Mutating a minibinder against dihydroneopterin aldolase

The target was 7,8-dihydroneopterin aldolase from Actinomycetes, an enzyme of folate biosynthesis. The site lay mainly on two of its helices, spanning Ala88 to Met99 and Gly115 to Thr120, with the loop from Gly100 to Phe103 and a strand bearing Ser44 and Ala45 alongside.

Target sequence: MFARHQSASGPTAGRGVRSEHTGAESVRPVRPARRDVIRLMGISAVGHHGVFEAEKREGQPFAVDVVMHVDVAEAAATDDLTKTVNYAEVGDLVAGFIMGEPFDLIETLADRIAGTILQTQPLAGTVEVTVHKPQAPLPHEFHDVQVTVVRDRADLEASR

Starting binder, 80 residues in three helices: SEAAARAARRRLFEQIMQADEEINEVFSEFMKRFREEAMEEIDRMGLSRRERQEYYLEALADAFAEFAVILEEILEERRQ

A model of the two together, with the target as the first chain:
Amino acid sequence: MFARHQSASGPTAGRGVRSEHTGAESVRPVRPARRDVIRLMGISAVGHHGVFEAEKREGQPFAVDVVMHVDVAEAAATDDLTKTVNYAEVGDLVAGFIMGEPFDLIETLADRIAGTILQTQPLAGTVEVTVHKPQAPLPHEFHDVQVTVVRDRADLEASR
Amino acid sequence: SEAAARAARRRLFEQIMQADEEINEVFSEFMKRFREEAMEEIDRMGLSRRERQEYYLEALADAFAEFAVILEEILEERRQ
């Protein structure tokens, strides 16, 4: 049985505005929402992202890490895959972006990936996306170039 | 062409960013079926680990192109 599409917005939303917390009641720490983490590390493919013509023509290897902040307590209690992030789908989306139309900046690539994950994975609250570009055309000896973006649901709503 | 395929995938991802819950569910089910079929085919062919990745990425690109057509049909029907 699948949850209804407005399952997070059921008929009890109005209860949260009541003033049942009165003066002498102790202040309790608010438990952070979505404190669990799912990591999908190193999704790799050849992509053509970059500002230089040679990069757009020849391509180079990219890798992407995704860190998703989520509350998996219900999934764990019920062993129900519909109560967690679909990381197989996330991996496919990431690979699609790597292989897709090139962006000039890996900042843009990371931003688009994060936004699409948030759109397609409603249980994720915050998404951290790291793009690796180890063969960036720099004159230095180096191991890697990485850009990490961090996006949450407020960022998704602002982009709509 | 390869450029056309990349452009179609970009348009798809932009449309997914604007998708409602129904489109997200259709997409998820389509991709689930794709993954199941792709893994069955990989197993049947007996591909090496590197060959599996190369096959899967190529098949995935084709799957996105196919879904872009499905999504266009859904959006066209909604306008009627």

All structures and binding outcomes here came from computation, and none from laboratory measurement. Each mutant was built on the best binder so far, called the template, and compared with it.

The first mutant had tryptophan in place of Ala7, lysine in place of Arg35 and methionine in place of Leu57. Predicted affinity fell far below the template's. Lys35 kept the salt bridge to target Asp92 but lost arginine's packing on Ala88. Met57 still met target Met99, trading Ala45 for Ala95, and Trp7 found no steady partner. These modest changes did not readily explain so large a loss.

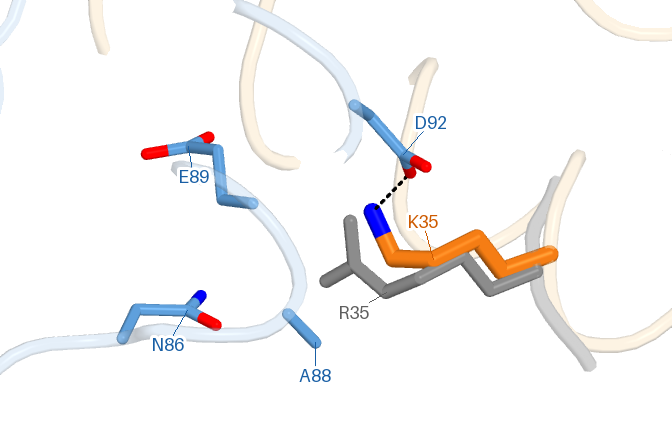
Lysine in place of Arg35 near target Ala88 and Asp92, with the old side chain gray, the new one orange and target residues blue. In every panel, a dashed line is a polar contact in that particular model; some don't hold up in repeat predictions, and the text doesn't count them.

With asparagine in place of Met17, methionine in place of Leu57 and tyrosine in place of Leu60, the binder was predicted to engage the target far less strongly. No reliable pose emerged. Met17, on the first helix, had lain against target Gly115 and Thr116, a surface that a short polar amide might cover poorly.

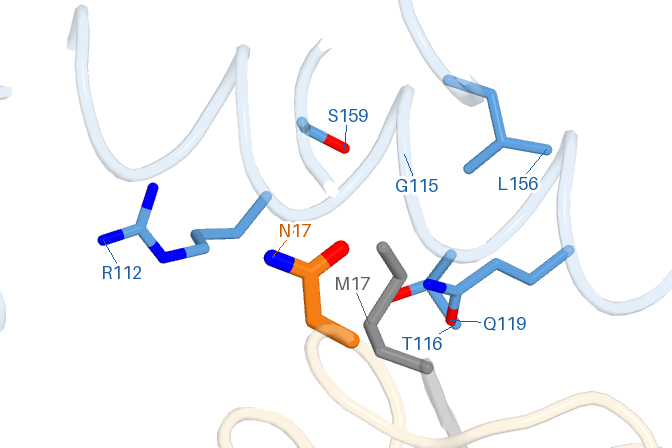
Asparagine in place of Met17, with target Gly115, Thr116 and Gln119.

Glutamine in place of Ala7, glutamate in place of Phe13 and lysine in place of Arg35 were together highly unfavorable for predicted binding. The binder could not be placed with confidence. Phe13 had rested on target Gly96 and Phe97, and burying a charge on that nonpolar patch would plausibly be costly.

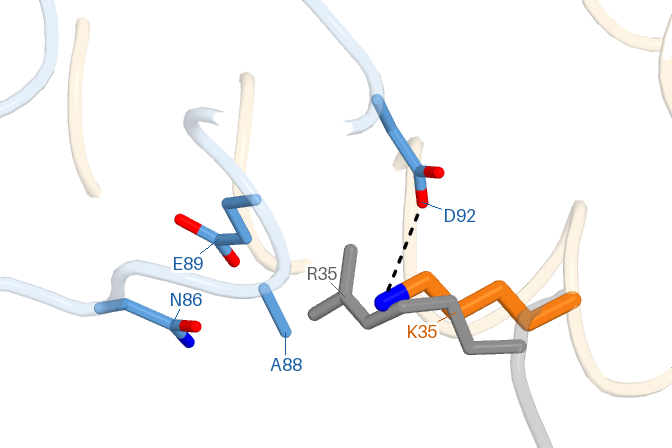
Lysine in place of Arg35, with target Asn86, Ala88, Glu89 and Asp92.

Bearing lysine in place of Glu2 and leucine in place of Ile16, the binder was predicted to bind more strongly, and it became the template. Position 2 made no lasting contact either way. Leu16 grazed target Thr116, Gln119 and Thr120 as isoleucine had, and also reached Leu93, while binder Asn24 gained packing on Thr120. Leucine may have fitted better between the target helices, although neither mutation was tried alone.

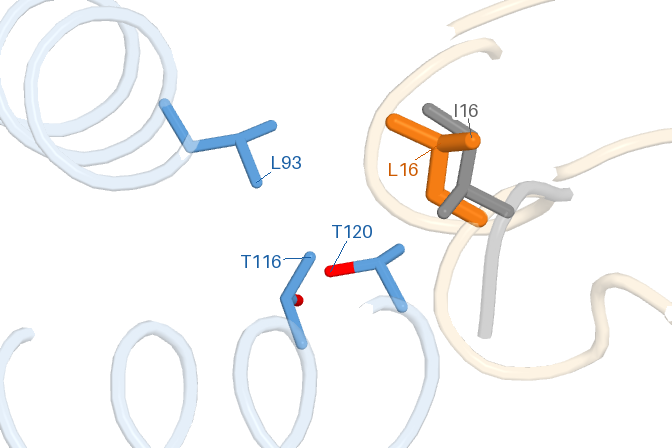
Leucine in place of Ile16, with target Leu93, Thr116 and Thr120.

Arginine in place of Gln18, arginine in place of Met31 and histidine in place of Tyr56 gave a large predicted regression. The pose became uncertain. Gln18 had only brushed target Gln119, but Met31 and Tyr56 had both packed on target Asp92, the tyrosine also hydrogen-bonding to it. The shorter histidine may have been unable to reach that carboxylate.

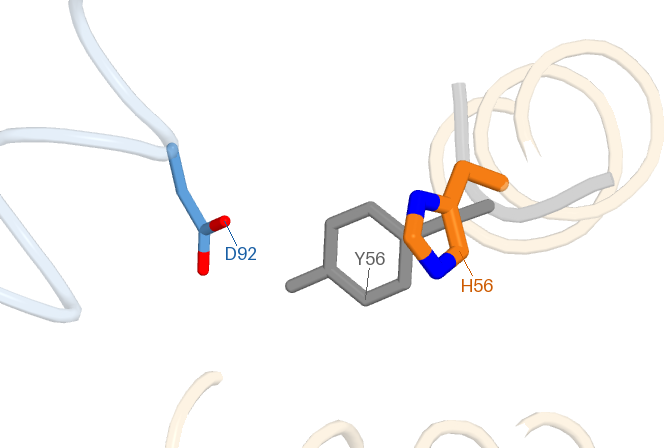
Histidine in place of Tyr56 beside target Asp92, with the mutant laid onto the earlier pose.

A mutant with arginine in place of Met17, valine in place of Tyr56 and tyrosine in place of Phe64 was expected to fall far behind the template. It had no dependable pose. Valine could not supply the hydrogen bond to target Asp92, arginine put a charge where methionine had packed, and Tyr64 added a hydroxyl to a ring that had lain on target Asp92, Leu93 and Gly96.

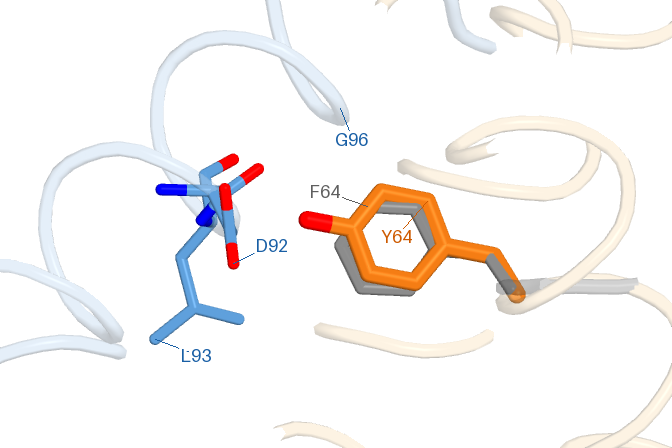
Tyrosine in place of Phe64 near target Asp92, Leu93 and Gly96, with the mutant laid onto the earlier pose.

For histidine in place of Leu16, glutamine in place of Met17 and alanine in place of Leu57, predicted affinity was greatly diminished. The complex could not be modelled convincingly. Two hydrophobic side chains facing the target's Thr116 region had turned polar, and alanine was probably too short to replace Leu57 against target Ala45 and Met99.

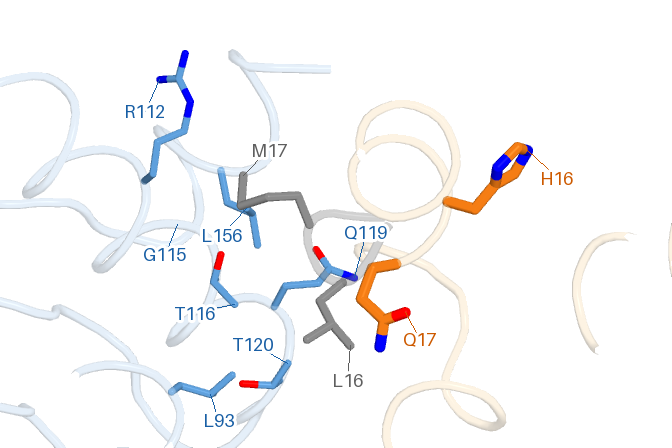
Histidine in place of Leu16 and glutamine in place of Met17 near target Thr116 and Gln119, with the mutant laid onto the earlier pose.

The mutant with threonine in place of Ala19, valine in place of Phe27 and arginine in place of Ser28 engaged the target much less strongly in the prediction. Arg28 replaced serine's hydrogen bond to target Glu89 with a salt bridge and bonded to the Thr120 backbone. However, Val27 lost the ring's packing on target Glu89 and Leu93, and binder residues 19 and 24 lost their hydrogen bonds to Gln119. The new charge pair apparently could not compensate.

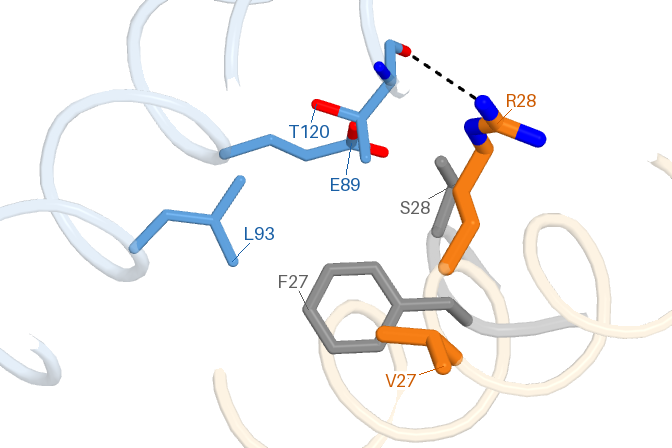
Valine in place of Phe27 and arginine in place of Ser28, with target Glu89, Leu93 and Thr120.

Glutamate in place of Gln18, leucine in place of Asn24 and glycine in place of Met39 were jointly favorable for predicted binding, and all were carried forward. Leu24, on the second helix, packed on target Gln119, giving up asparagine's backbone bond there and its contact with Thr120. Binder Leu16 and Met17 gained hydrogen bonds to Gln119 through their own backbones, and Met17 also packed on it. Position 18 still only skimmed the target and position 39 stayed clear, so a better seat for Gln119 was the likely benefit.

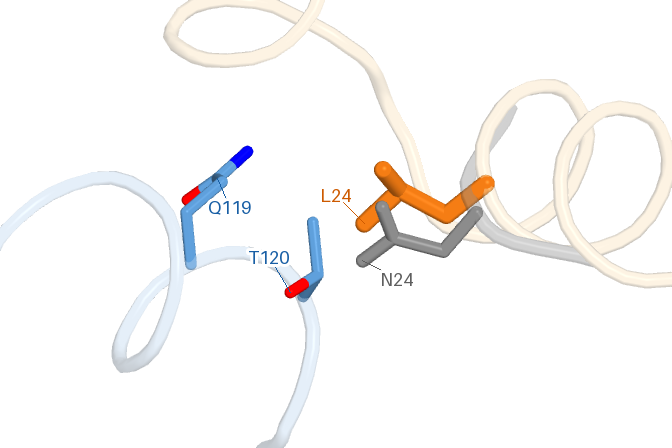
Leucine in place of Asn24, with target Gln119 and Thr120.

Carrying arginine in place of Ala7, alanine in place of Glu40 and methionine in place of Ile42, the binder had about the same predicted strength, and the template stayed. Arg7 picked up packing on target Glu101 with no evident net benefit. Positions 40 and 42 had no steady target contact before or after.

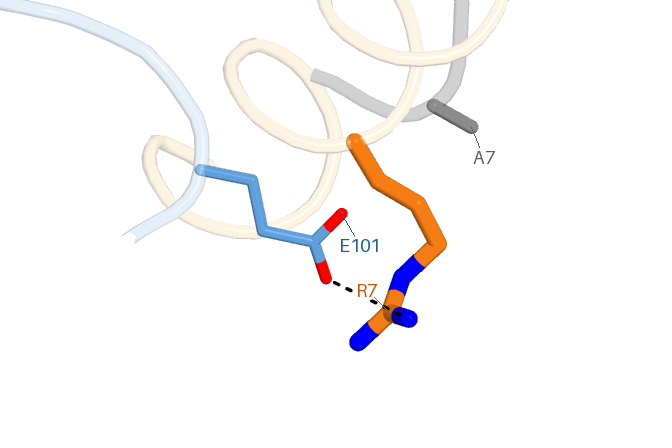
Arginine in place of Ala7, with target Glu101.

Leucine in place of Arg6, tyrosine in place of Met17 and asparagine in place of Leu24 marked a steep computed decline. The pose shifted. Leu6 packed on target Met99, where arginine had grazed Glu101, but Tyr17 and Asn24 held no steady contact, and binder Leu16 lost its bond to Gln119. Since Asn24 had been tolerated earlier, the bulky ring at 17 or the loss of Arg6 seemed the likelier cause.

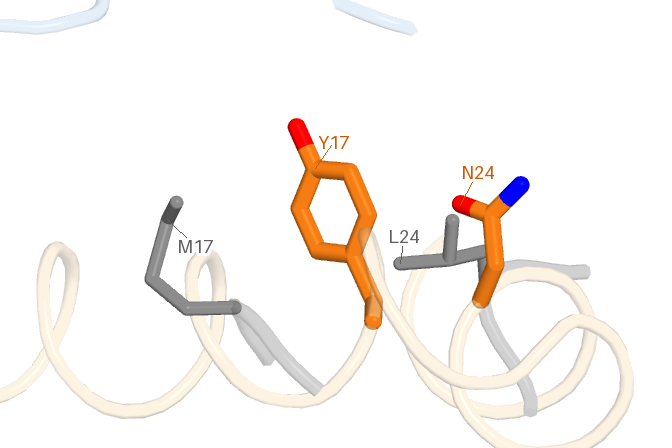
Tyrosine in place of Met17 and asparagine in place of Leu24, with the old binder laid onto the new pose and no target residue near enough to draw.

With methionine in place of Leu16, tryptophan in place of Glu18 and isoleucine in place of Leu60, the mutant was predicted to come out behind the template. Trp18 reached target Arg160, and Ile60 added Met99 to its packing on Asp92. Yet binder residues 16 and 17 lost their backbone bonds to target Gln119, and Leu24 moved from Gln119 to Thr120. That loosened grip probably outweighed the additions.

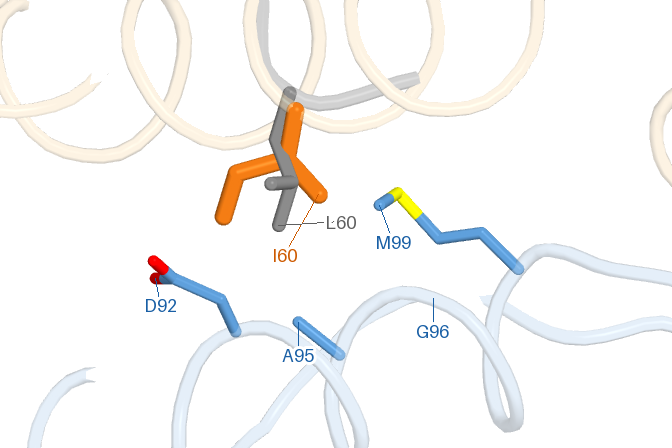
Isoleucine in place of Leu60, with target Asp92, Ala95, Gly96 and Met99.

With arginine in place of Ala7, isoleucine in place of Arg9 and leucine in place of Phe64, predicted affinity improved, and this mutant became the template. The new side chains made only light contact: Arg7 with target Glu101, Ile9 with Gly96, and Leu64 with Asp92 and Gly96, where phenylalanine had packed firmly. Meanwhile binder Arg6 gained packing on target Gly100 and Glu101, and binder Arg10 bonded to the Glu101 backbone. The first helix may have settled better against this loop, though no single mutation could be credited.

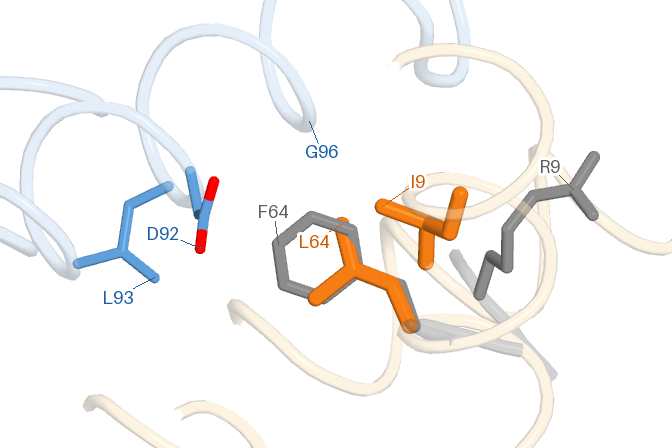
Isoleucine in place of Arg9 and leucine in place of Phe64, with target Asp92, Leu93 and Gly96.

The mutant with isoleucine in place of Ala19, leucine in place of Tyr56 and tryptophan in place of Leu60 was modelled as engaging the target far more weakly. Its placement was unreliable. Leu56 lacked the hydroxyl that had bonded to target Asp92, and tryptophan may have crowded the space leucine filled against Asp92 and Met99. Isoleucine could also have disturbed the loop where Ala19 had bonded to target Gln119.

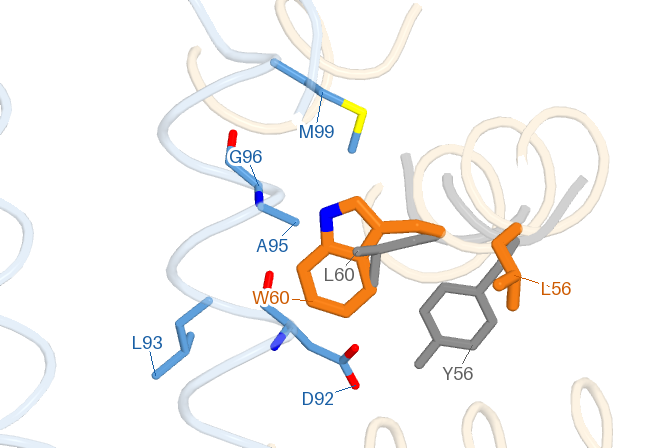
Leucine in place of Tyr56 and tryptophan in place of Leu60 near target Asp92 and Met99, with the mutant laid onto the earlier pose.

Methionine in place of Phe27 and aspartate in place of Gln53 were strongly unfavorable for predicted binding. No trustworthy pose was found. Phe27 had covered target Glu89 and Leu93, and Gln53, on the third helix, had hydrogen-bonded to the backbone of target Ser44. Methionine offered no flat ring, and aspartate was shorter and unable to donate a hydrogen bond, so either could have been responsible.

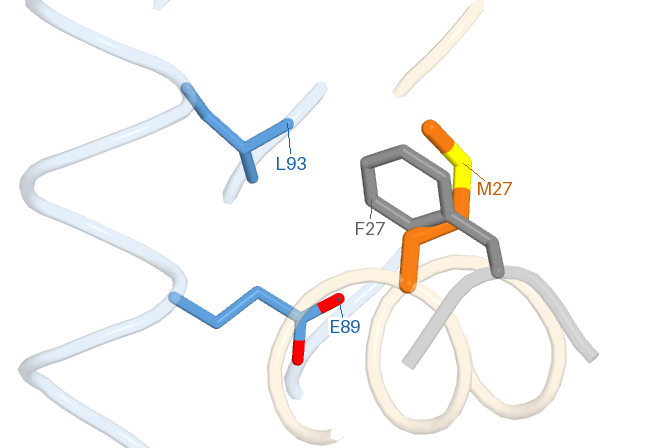
Methionine in place of Phe27 near target Glu89 and Leu93, with the mutant laid onto the earlier pose.

Bearing tyrosine in place of Arg10, isoleucine in place of Phe13 and isoleucine in place of Met17, the binder was expected to bind less strongly. Tyr10 still packed on target Glu101 and Phe103 but lacked arginine's bonds to the Glu101 and Pro102 backbone. Ile13 kept target Phe97 while losing Leu93 and Gly96, and Ile17 kept only its backbone bond to Gln119. The branched side chains seemed to cover too little surface, despite new packing by binder Ile9 on target Gly96 and Gly100.

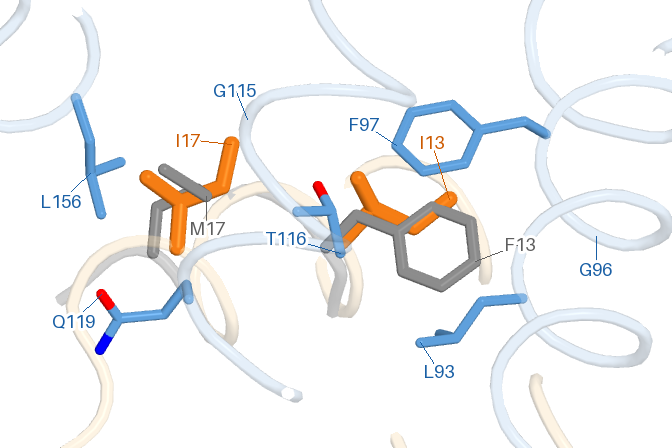
Isoleucine in place of both Phe13 and Met17, with target Leu93, Gly96, Phe97, Gly115, Thr116 and Gln119.

Glutamine in place of Arg10, leucine in place of Phe13 and alanine in place of Leu16 produced a large setback in predicted binding. Gln10 retained only packing on target Glu101, Leu13 reached only Phe97, and Ala16 lost the backbone bond to Gln119. Shrinking these side chains probably left the first helix poorly supported.

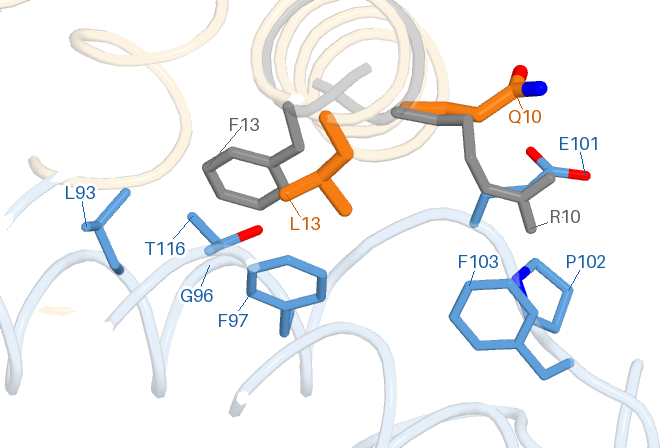
Glutamine in place of Arg10 and leucine in place of Phe13, with target Leu93, Gly96, Phe97 and Glu101 to Phe103.

Histidine in place of Arg6 and tyrosine in place of Leu60 were predicted to leave the binder far behind the template. His6 traded arginine's hydrogen bond to target His48 for one to the Met99 backbone. Tyr60 bonded to the backbone of target Asp92 and Leu93, but binder Phe27 and Met31 lost their packing on the same helix. The larger ring may have wedged the binder's second helix away.

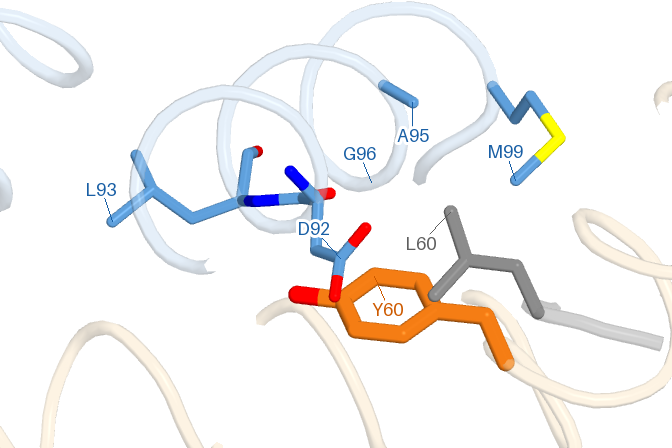
Tyrosine in place of Leu60, with target Asp92, Leu93, Ala95, Gly96 and Met99.

The best design overall carried Lys2, Arg7, Ile9, Leu16, Glu18, Leu24, Gly39 and Leu64. It was predicted to bind far better than the starting binder, with a confidently modelled interface.

Final sequence: SKAAARRAIRRLFEQLMEADEEILEVFSEFMKRFREEAGEEIDRMGLSRRERQEYYLEALADALAEFAVILEEILEERRQ

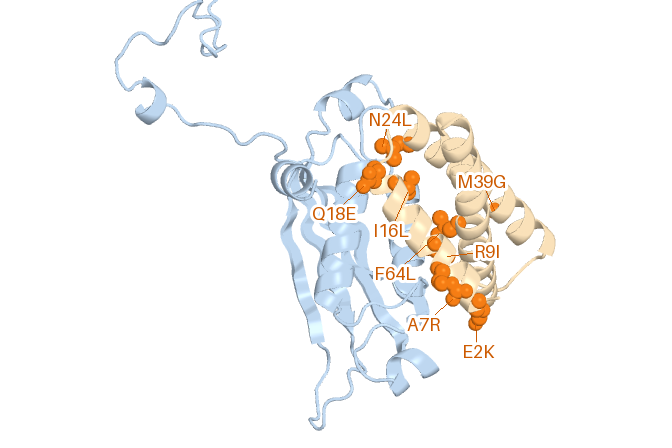
The final complex, with the target pale blue, the binder pale orange and side chains that differ from the start as orange spheres.

Because mutations came in groups, the preferences at single positions remained inferences. On the binder's first helix, the predictions favored arginines at 6 and 10 against the target's Gly100 to Phe103 loop, phenylalanine at 13 over target Leu93, Gly96 and Phe97, and a long, flexible methionine at 17 across target Gly115 and Thr116. Leucines at 16 and 24 and alanine at 19 accompanied the favored arrangement, in which the binder's backbone hydrogen-bonded to target Gln119.

On the other helices, the predictions favored Phe27 over target Glu89 and Leu93, with Ser28 bonding to Glu89. Target Asp92 was best served by the binder's Arg35 salt bridge and Tyr56 hydroxyl, with Met31 and Leu60 packed around it. Binder Leu57 covered target Ala45 and Met99, Gln53 bonded to the backbone of target Ser44, and a light leucine contact sufficed at 64.

The predictions argued against smaller or charged side chains at binder position 13, polar or bulky ones at 17, large rings at 60, and removing the ring at 27 or the hydroxyl at 56. New salt bridges and peripheral contacts did not make up for lost packing or a loosened hold on target Gln119.